# Reading an Interface, Swap by Swap: A Minibinder on a PqqD-Family Protein

The target is a PqqD family peptide modification chaperone from Pseudomonadota, and the sequence shown may be one domain of it. Proteins of this family are known for holding a peptide while partner enzymes modify it.

Target sequence: MELAIDRCAILQPTGCVVRPQQEGYLFYNARTDELHLVPEAGFLIYQLCDGLRTVDEIEQWLAQASSEPRPATSEALGRFLDALVARGIVEALDEPH

The binder is an 81-residue minibinder built from three helices.

Starting design: SSRASVFDEMERRSRERYRRYAELERKWRALRTDEEPERFLDENLEALDEMLMFPRSLSPSERLRAARDFVREIWEARKAQ

This is the structural model for those sequences.
Amino acid sequence: MELAIDRCAILQPTGCVVRPQQEGYLFYNARTDELHLVPEAGFLIYQLCDGLRTVDEIEQWLAQASSEPRPATSEALGRFLDALVARGIVEALDEPH
Amino acid sequence: SSRASVFDEMERRSRERYRRYAELERKWRALRTDEEPERFLDENLEALDEMLMFPRSLSPSERLRAARDFVREIWEARKAQ
């Protein structure tokens, strides 16, 4: 299964209200009036969606931060990022800069 | 047996917590005016604390304050839409 998000895409936060809790982080999307729970590992990925990194660079960062080579498949990262976009937690930049 | 009873009780509590969450969500979505969130908080604060599960590092009173602050903030965010 191929990554749905372009590896060259750059993602940024959409302004959800965010709070830590016991199982991860609460994300409230005011546009949809939805509350989502993002697990701790997913929150790390969210933090890397800073409008400055491509998907490929996020994967590279995660690989460097892990004690294991390739800590997750590109497919798993892509599915998670697709989920963040679908929930309106992050968005792809239309154009660079 | 006592072991079966413990698991039955845990599952019952999980189902009850799940019903509370659905009920809270319905009440939240029904709010319309600025006065209603404060009543919602007053009537549901303990259930909200149980559902939101703010960090264990917070004292019980700090968790209740966090729940109030969060609900007030998301109400303002919803209104801004």
């Amino acid at each position: 299964m191929e990554l749905a998000i372009d590896r060259c895409a750059i993602l940024q936060p959409t302004g959800c209200v965010v709070r830590p809790q016991q199982e991860g982080y609460l994300f409230y999307n005011a546009r949809t009036d939805e509350l989502h729970l993002v697990p701790e590992a997913g929150f790390l990925i969210y933090q890397l969606c800073d409008g400055l990194r491509t998907v490929d660079e996020i994967e590279q960062w995660l690989a460097q931060a892990s004690s294991e080579p390739r800590p997750a498949t590109s497919e798993a990262l892509g599915r998670f990022l697709d989920a963040l976009v679908a929930r309106g937690i992050v968005e792809a930049l239309d154009e660079p800069h | 047996s006592s072991r079966a009873s413990v698991f039955d009780e845990m599952e019952r509590r999980s189902r009850e917590r799940y019903r509370r969450y659905a009920e809270l969500e319905r009440k939240w979505r029904a709010l319309r005016t600025d006065e209603e969130p404060e009543r919602f908080l007053d009537e549901n604060l303990e259930a909200l604390d149980e559902m939101l599960m703010f960090p264990r590092s917070l004292s019980p009173s700090e968790r209740l304050r966090a729940a109030r602050d969060f609900v007030r903030e998301i109400w303002e965010a919803r209104k801004a839409q």

The starting design lies across two strands of the target and the loops beside them. From helix 1, Trp28 hydrogen-bonds to the target's Asp33. Where helix 2 runs into a loop, the binder's Leu52 rests on the target's Leu26, and Met53, Phe54, Pro55 and Arg56 cover a stretch from Arg19 to Glu23. Helix 3 brings Phe70 against Val17, Arg19, Leu26 and Leu35 of the target, Glu73 into a salt bridge with Arg19, Ile74 onto Val17 and Tyr28, and Arg78 into a salt bridge with Asp33. Gln81, at the binder's end, sits on the target's Ala30 and Arg31.

Every structure here, and every gain, loss or null result, is a computed estimate; nothing has been measured.

Each mutant below is compared with the working design, meaning the best one so far. For each, try to guess the outcome before reading on.

1. What happens when two helix 3 residues at the edge of the contact become valine, in Arg63Val/Ala77Val? In the working design the binder's Arg63 only grazes the target's Gln22, and Ala77 makes slight contact with Val17, Tyr28 and Ala30. The mutant is much less likely to bind, by the model, so the working design stays as it is. No trustworthy placement of the complex comes out, so there are no new contacts to read, and the old ones are too slight to explain so large a drop. Nor can the two swaps be told apart.

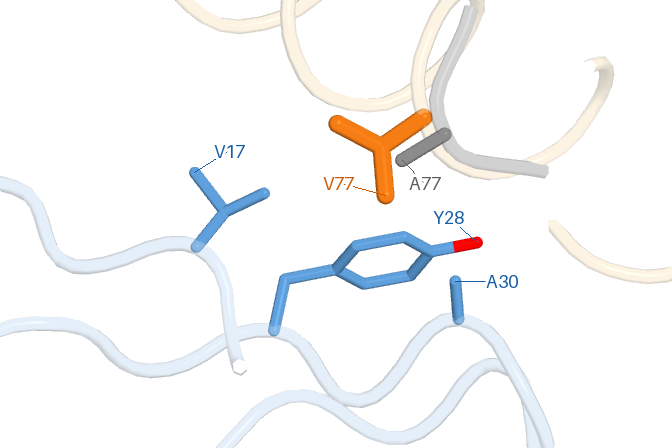
Close-up of Ala77Val, with the old side chain in gray, the new one in orange and the target's Val17, Tyr28 and Ala30 in blue. The close-ups each come from a single predicted structure, whose polar contacts are dashed; the text counts only contacts that most of the models share.

2. Can helix 1 do more if two of its residues change, in Ser14Asn/Arg17Leu? Neither Ser14 nor Arg17 of the binder has a lasting contact with the target. Predicted affinity increases, and this mutant becomes the working design. Asn14 now lies against the target's His36, Leu37 and Arg87, and its side chain hydrogen-bonds to the backbone of Leu37. Leu17 touches Leu35 and Leu37 lightly. Elsewhere, the binder's Met10 reaches Leu84 and its Tyr18 hydrogen-bonds to His36. A polar side chain that can hydrogen-bond probably suits this strand, though the swaps came together and neither can claim the gain.

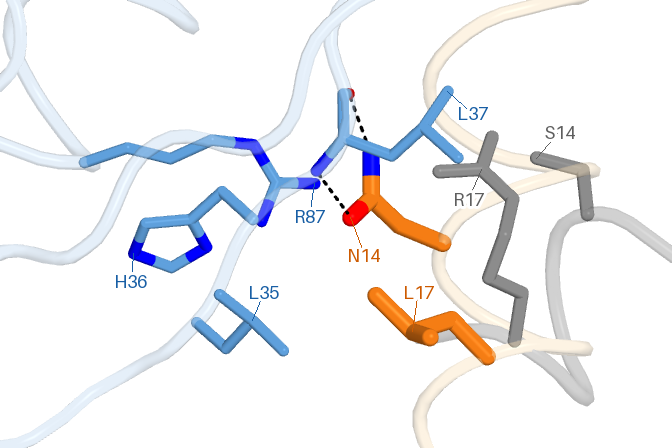
Close-up of Ser14Asn/Arg17Leu, the old binder laid onto the new pose, with the target's Leu35, His36, Leu37 and Arg87.

3. Does helix 1 tolerate a reversed charge near its start and a smaller polar residue further along, in Glu9Arg/Tyr21Asn? The binder's Glu9 rests on the target's Pro39, while Tyr21 has no lasting contact. Predicted affinity stays about level, and the working design is kept. The whole pose shifts. Arg9 finds no partner, but Asn21 settles on His36 and Leu37 and hydrogen-bonds through its side chain to the backbone of Leu37. The binder's Glu11 gains a salt bridge with Arg79, while Val6 loses Ala41 and Phe80. These exchanges may roughly cancel.

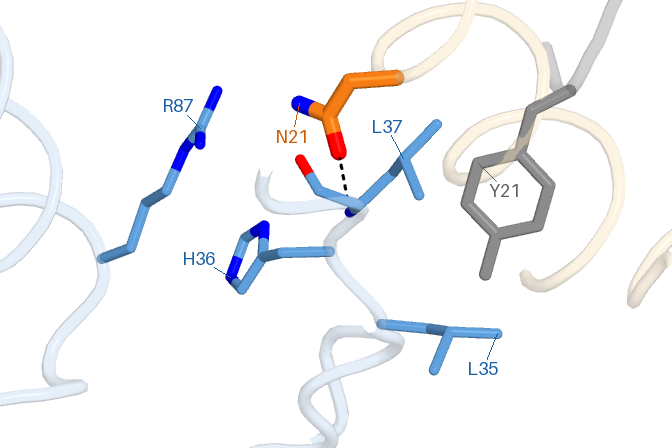
Close-up of Tyr21Asn, the old binder laid onto the new pose, with the target's Leu35, His36, Leu37 and Arg87.

4. How much depends on the exact side chains in the middle of helix 3? Phe70His/Glu73Asp tests two neighbors there: the binder's Phe70, lying on the target's Val17, Arg19 and Leu35, and Glu73, which touches Val17 and forms a salt bridge with Arg19. By the model, this mutant is far less likely to bind, and it is not carried forward. His70 keeps only Arg19. Asp73 keeps the salt bridge but no longer reaches Val17. Histidine is smaller and more polar than phenylalanine, so lost hydrophobic contact is a likely cause, although the shorter acid may contribute.

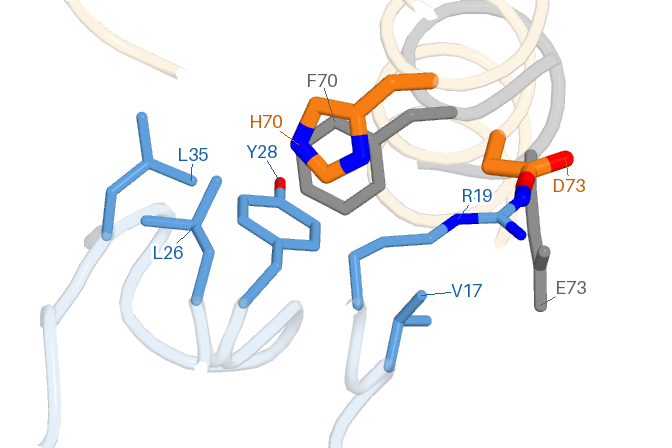
Close-up of Phe70His/Glu73Asp, with the target's Val17, Arg19, Leu26, Tyr28 and Leu35.

5. Are the hydrogen bonds of Tyr18 needed? Tyr18Phe/Arg56Met removes one hydroxyl and one charge. The binder's Tyr18 hydrogen-bonds to His36 and Arg87 of the target; Arg56, in the loop, lies on Gln22 and hydrogen-bonds to it through its backbone. The prediction hardly moves, and the working design remains. Phe18 has no lasting contact, while Met56 still covers Gln22. The binder's Met53 and Phe54 pick up Glu23 and Leu26, which may offset what is lost at Tyr18.

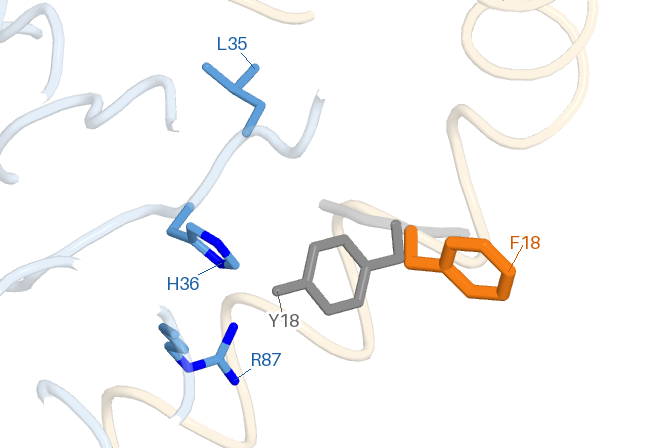
Close-up of Tyr18Phe, with the target's Leu35, His36 and Arg87.

6. What if a charge is added on helix 2 and another removed from helix 3, as in Met51Lys/Arg78Ala? The binder's Met51 just reaches the target's Leu35, whereas Arg78 lies on Asp33 and forms a salt bridge with it. Predicted affinity decreases sharply, and the mutant is set aside. Lys51 finds no target partner, and Ala78 only brushes Tyr28 and Ala30. The binder's Arg32 does form a new salt bridge with Asp33, yet Met10 lets go of Val38 and Leu84. Losing the positive charge at 78 is a plausible reason, but Met51Lys came with it and may share the blame.

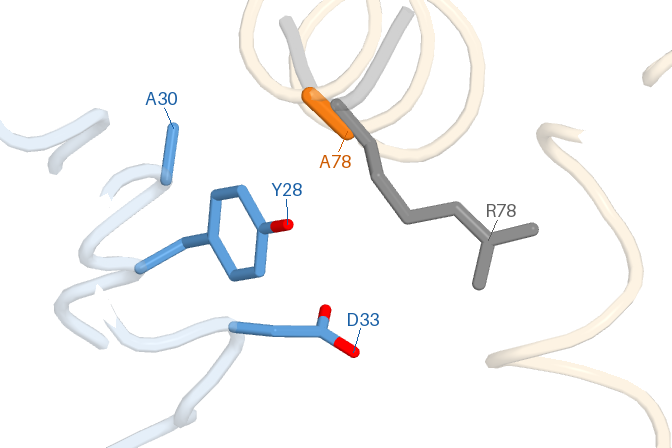
Close-up of Arg78Ala, with the target's Tyr28, Ala30 and Asp33.

7. Does it matter which positive residue faces Asp33, and which hydrophobic one sits at 17? In Leu17Met/Arg78Lys, the starting points are the binder's Leu17, in light contact with Leu35 and Leu37 of the target, and Arg78, paired with Asp33. The mutant is more likely to bind, by the model, and it becomes the new working design. Met17 now rests firmly on Leu35, Lys78 keeps both the contact and the salt bridge with Asp33, and the binder's Phe54 regains Leu26. Lysine carries the same charge as arginine, which probably explains why the pairing survives. The contacts do not show which swap brings the gain.

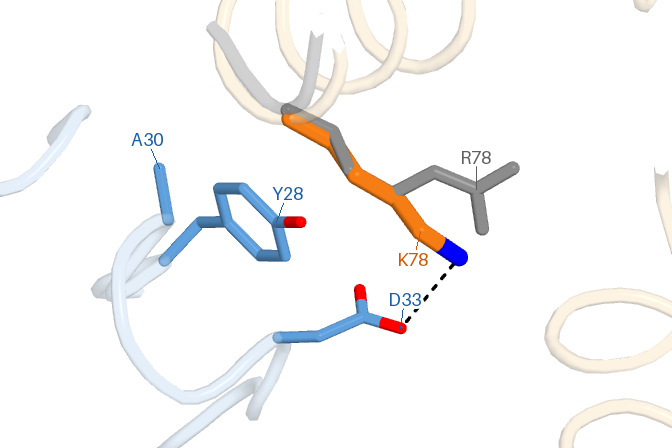
Close-up of Arg78Lys, with the target's Tyr28, Ala30 and Asp33.

8. Can two large residues of helix 1 be replaced by near relatives, in Met10Leu/Trp28Tyr? The binder's Met10 touches Val38, Pro39, Phe80 and Leu84 of the target, and Trp28 hydrogen-bonds to Asp33. This mutant is much less likely to bind, by the model, and the working design stands. Leu10 keeps only a slight touch on Pro39, and Tyr28 of the binder has no lasting contact. The binder's Phe7 also loses Ala83, and Glu9 loses Pro39. Leucine is hydrophobic too, so the lost contacts seem to matter more than polarity here, with the share of each swap unknown.

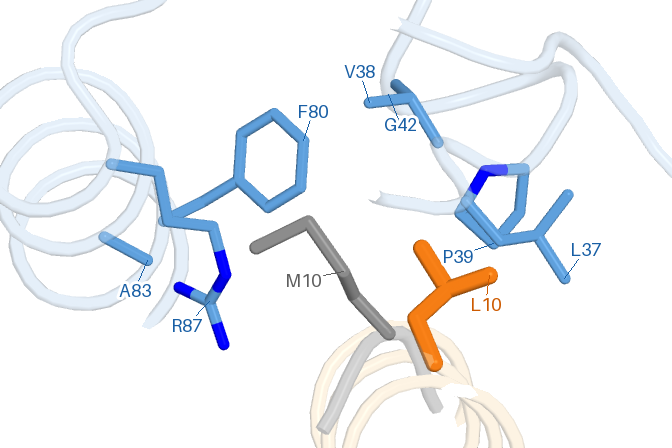
Close-up of Met10Leu, with the target's Leu37, Val38, Pro39, Gly42, Phe80, Ala83 and Arg87.

9. What do Asn14 and the loop residue Met53 contribute? Asn14Ala/Met53Asp changes both. The binder's Asn14 lies on His36, Leu37 and Arg87 and hydrogen-bonds to the backbone of Leu37; Met53 shares a backbone-to-backbone hydrogen bond with Gln22 and covers Gln22 and Glu23. Predicted affinity decreases, so neither swap is kept. Ala14 touches nothing lasting. Asp53 keeps the backbone bond and Gln22 but loses Glu23, and the binder's Tyr18 drops its bonds to His36 and Arg87. Alanine cannot replace the side-chain hydrogen bond, and an acid beside Glu23 is a poor match in charge; either could explain the loss.

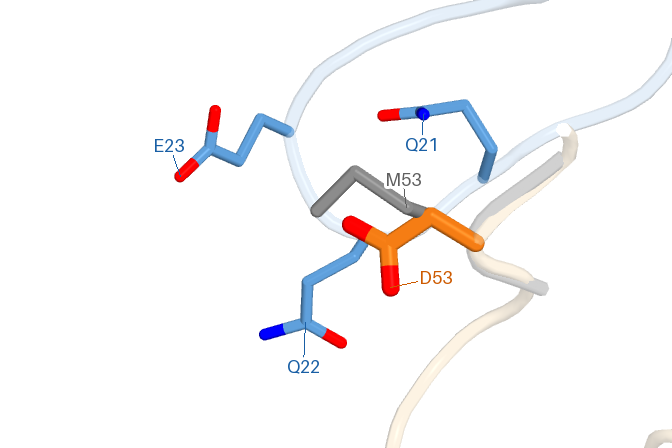
Close-up of Met53Asp, with the target's Gln21, Gln22 and Glu23.

10. Could a new hydrophobic contact near the start of the chain go well with a changed Trp28? In Arg3Leu/Trp28Tyr, the binder's Arg3 begins with no lasting contact, and Trp28 with its hydrogen bond to Asp33. The mutant is less likely to bind, by the model, and the working design is unchanged. Leu3 does settle on the target's Ile45, Ala76 and Leu77. Tyr28 of the binder, however, only skims the target's own Tyr28 and Asp33, and Met10 loses Leu84. The new hydrophobic contact apparently does not make up for what goes missing elsewhere.

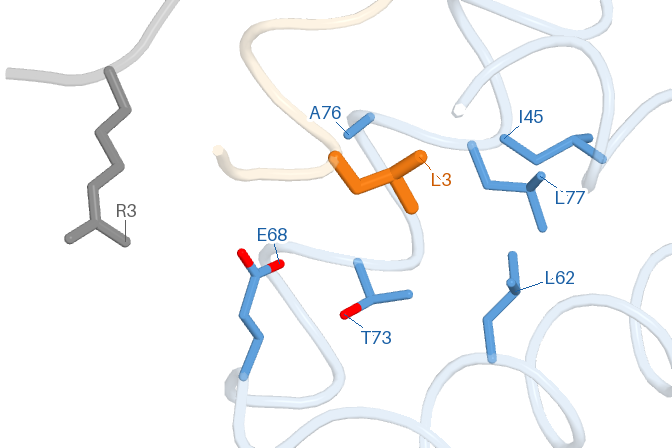
Close-up of Arg3Leu, the old binder laid onto the new pose, with the target's Ile45, Leu62, Glu68, Thr73, Ala76 and Leu77.

11. How does the interface respond when Trp28Tyr is joined by a loop residue with no side chain, in Trp28Tyr/Met53Gly? The binder's Trp28 holds Asp33 by a hydrogen bond, and Met53 covers Gln22 and Glu23 besides its backbone bond to Gln22. Predicted affinity falls steeply, and the mutant is dropped. The pose shifts: Tyr28 of the binder now lies on Leu35, and Gly53 keeps only the backbone bond. At the other end of helix 1, Val6 loses Phe80 and Phe7 loses Arg79 and Ala83. Glycine has no side chain with which to cover the target, a likely part of the cost, alongside the lost bond to Asp33.

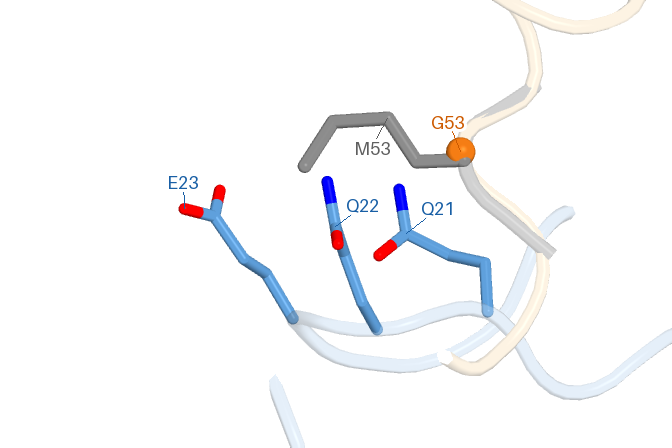
Close-up of Met53Gly, with the target's Gln21, Gln22 and Glu23.

12. Will a hydroxyl on Phe7 and an uncharged residue at 78 be accepted, in Phe7Tyr/Lys78Met? The binder's Phe7 sits on Arg79, Phe80 and Ala83 of the target, and Lys78 is paired with Asp33. By the model, the mutant is far less likely to bind, and the working design holds. The pose moves, taking Tyr7 to Leu62, Ala76 and Leu77, while Met78 lies on Tyr28 of the target. The binder's Val6, Glu9 and Met10 each lose a contact. Methionine has no charge to offer Asp33, which probably hurts, but the displaced Tyr7 could matter as much.

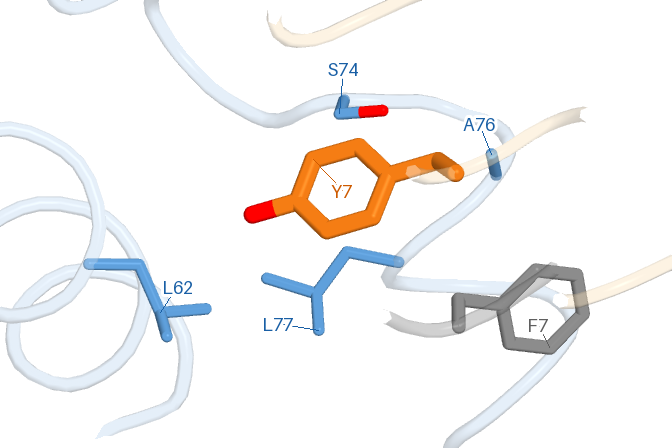
Close-up of Phe7Tyr, the old binder laid onto the new pose, with the target's Leu62, Ser74, Ala76 and Leu77.

13. Is a shorter hydrophobic residue enough at position 10, and an aromatic one at 29? Met10Val/Arg29Tyr starts from the binder's Met10 on Val38, Pro39, Phe80 and Leu84, and from Arg29, which forms a salt bridge with Asp33 and hydrogen-bonds through its side chain to that residue's backbone. Predicted affinity decreases by a wide margin, and nothing is carried forward. Val10 has no lasting contact, and Tyr29 only grazes Asp33. Valine is shorter than methionine and tyrosine lacks arginine's charge, so both swaps plausibly cost something.

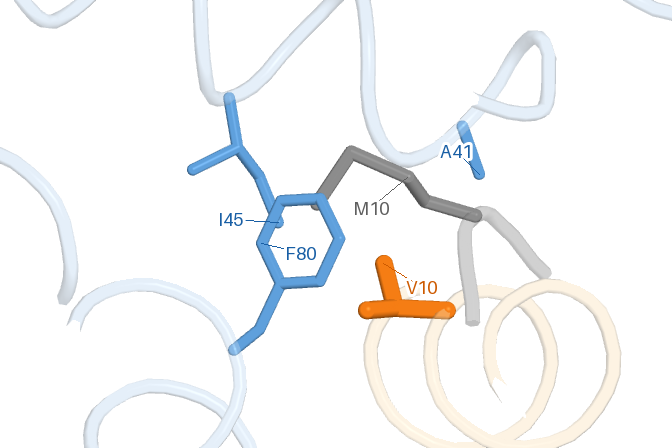
Close-up of Met10Val, the old binder laid onto the new pose, with the target's Ala41, Ile45 and Phe80.

14. Can Glu73 give up its charge for an aromatic ring while Pro55 turns polar, in Pro55Thr/Glu73Tyr? The binder's Pro55 rests on Pro20 and Gln21 of the target; Glu73 touches Val17 and forms a salt bridge with Arg19. The mutant is less likely to bind, by the model, and the working design continues. Thr55 makes only a faint contact with Gln22. Tyr73 still lies on Val17 but cannot pair with Arg19, and the binder's Ile74 loses Val17. The missing negative charge is a reasonable suspect, though the loop swap may add to the loss.

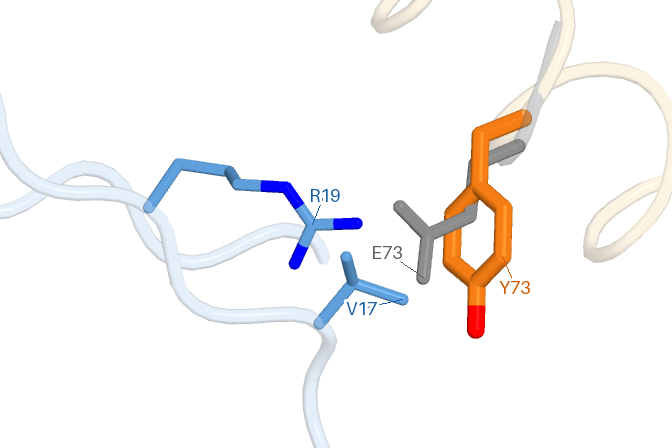
Close-up of Glu73Tyr, with the target's Val17 and Arg19.

15. What if two hydrophobic anchors shrink at once, in Met10Val/Phe70Ala? The binder's Met10 covers Val38, Pro39, Phe80 and Leu84 of the target, and Phe70 covers Arg19 and Leu35. This mutant is much less likely to bind, by the model, and it goes no further. The prediction gives no reliable placement, so new contacts cannot be described. Both replacements are smaller, and the reduced hydrophobic surface may be what unsettles the complex; how much each contributes stays open.

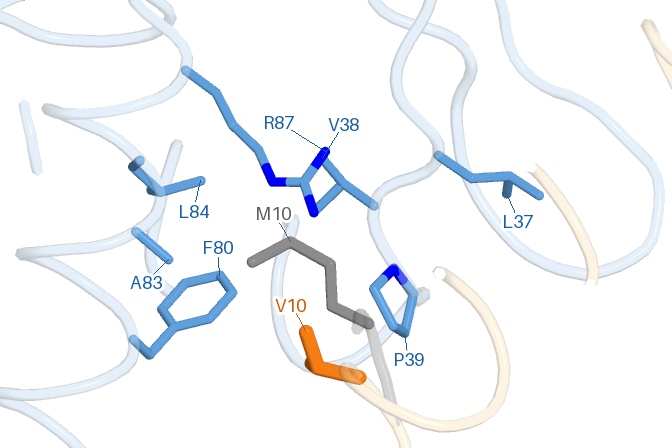
Close-up of Met10Val, the variant laid onto the earlier design's pose, with the target's Leu37, Val38, Pro39, Phe80, Ala83, Leu84 and Arg87.

16. Might a larger aromatic residue serve at position 10, with a small polar one at 28? Met10Tyr/Trp28Asn replaces the binder's Met10, on Val38, Pro39, Phe80 and Leu84, and Trp28, bonded to Asp33. Predicted affinity drops heavily, and the working design stays in place. Tyr10 keeps Val38, Pro39 and Phe80 and adds Leu37, but loses Leu84. Asn28 has no lasting contact. Since position 10 still touches much of its old surface, the contacts explain the size of the drop only in part; the lost bond to Asp33 may be involved.

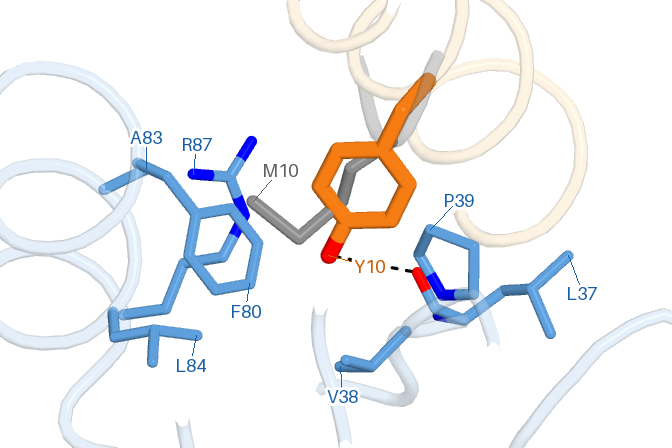
Close-up of Met10Tyr, with the target's Leu37, Val38, Pro39, Phe80, Ala83, Leu84 and Arg87.

17. Does the working design depend on Met17, or on the length of its last side chain? Met17Leu/Gln81Asn tests both. The binder's Met17 rests on the target's Leu35, and Gln81 on Ala30 and Arg31. The model sees practically no difference, and the working design is retained. Leu17 returns to a light touch on Leu35 and Leu37, and Asn81 keeps both of its neighbors. Leucine and methionine are both hydrophobic, and asparagine has the same amide group as glutamine, so a flat result is not surprising.

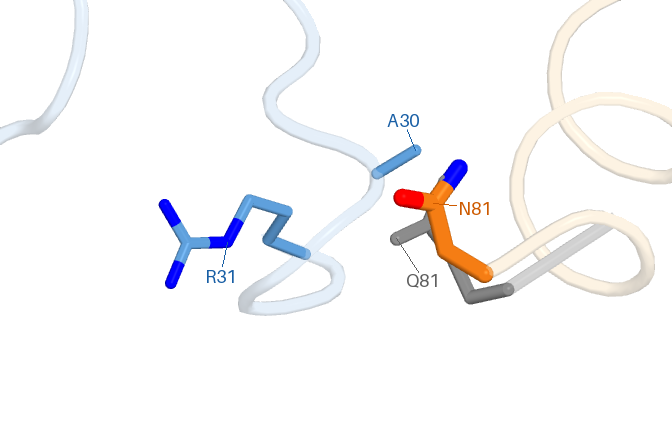
Close-up of Gln81Asn, with the target's Ala30 and Arg31.

18. Can position 10 carry a charge, with a small polar residue at 77, in Met10Arg/Ala77Ser? The binder's Met10 lies on Val38, Pro39, Phe80 and Leu84 of the target, and Ala77 lightly meets Val17, Tyr28 and Ala30. The mutant is far less likely to bind, by the model, and is not adopted. The pose shifts, Arg10 ends up without a lasting contact, and Ser77 sits on Tyr28. The binder's Val6 and Phe7 both lose Phe80. A charged side chain suits a hydrophobic surface poorly, which is the likeliest reason, although Ala77Ser is not cleared.

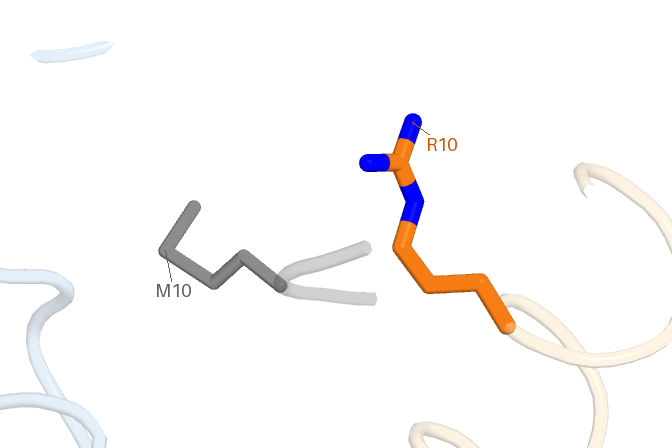
Close-up of Met10Arg, the old binder laid onto the new pose, with no target residue close enough to be drawn.

19. Is there room for change where helix 2 meets the loop, in Leu52Met/Arg56Tyr? The binder's Leu52 lies on Leu26 and hydrogen-bonds to Gln21 through its backbone; Arg56 lies on Gln22 and hydrogen-bonds to it. Predicted affinity is essentially unchanged, so the working design stays. Met52 and Tyr56 keep all of these contacts, and the binder's Met51 and Phe70 gain Leu35 and Leu26. One hydrophobic residue replaces another at 52, which probably helps explain the even result.

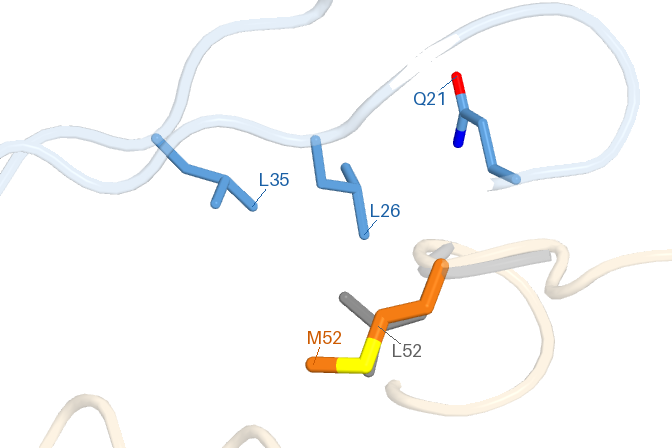
Close-up of Leu52Met, with the target's Gln21, Leu26 and Leu35.

The best design overall is therefore the working design set by Leu17Met/Arg78Lys. It differs from the start by Ser14Asn, Arg17Met and Arg78Lys, and it is predicted to bind better than the start.

Final design: SSRASVFDEMERRNREMYRRYAELERKWRALRTDEEPERFLDENLEALDEMLMFPRSLSPSERLRAARDFVREIWEAKKAQ

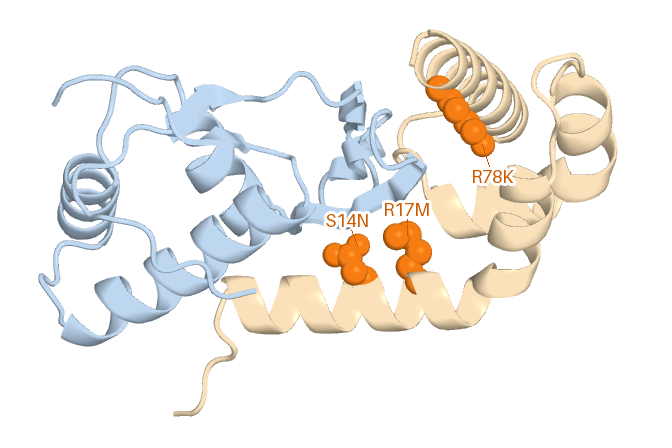
The whole final complex, target in pale blue and binder in pale orange, with the side chains that differ from the start as orange spheres.

## What this target wants from a binder

The predictions favor a hydrophobic anchor at the binder's position 10, facing the target's Val38, Pro39, Phe80 and Leu84. Methionine is the best residue tried there: leucine, valine, tyrosine and arginine all come with large predicted losses, though always beside a second swap. Phe70, on Arg19 and Leu35, looks similar, since both histidine and alanine accompany large losses, again in company.

Around the target's Asp33, the predictions favor positive charge and a hydrogen bond. Lysine at 78 keeps the salt bridge, while the mutants with alanine or methionine there fare far worse. Trp28 appears worth keeping, because every mutant with tyrosine or asparagine in its place loses the bond to Asp33 and scores lower. Arg29 has a single, paired test pointing the same way. On the other side, Glu73 offers the target's Arg19 a negative charge, and replacing it with tyrosine goes with a loss.

Asn14 suits the strand at His36 and Leu37, where it can hydrogen-bond to the backbone. In the loop, Met53 seems better than aspartate or glycine. None of these effects is isolated from a partner swap.

Other positions look more forgiving. Leucine or methionine at 17, phenylalanine at 18, methionine at 52, methionine or tyrosine at 56 and asparagine at 81 all appear in mutants predicted to bind about as well as the working design.

What to avoid, as far as these predictions go, is shrinking or charging the hydrophobic anchors, removing the positive charge that faces Asp33, and counting on a new contact at the edge to pay for one lost at the center.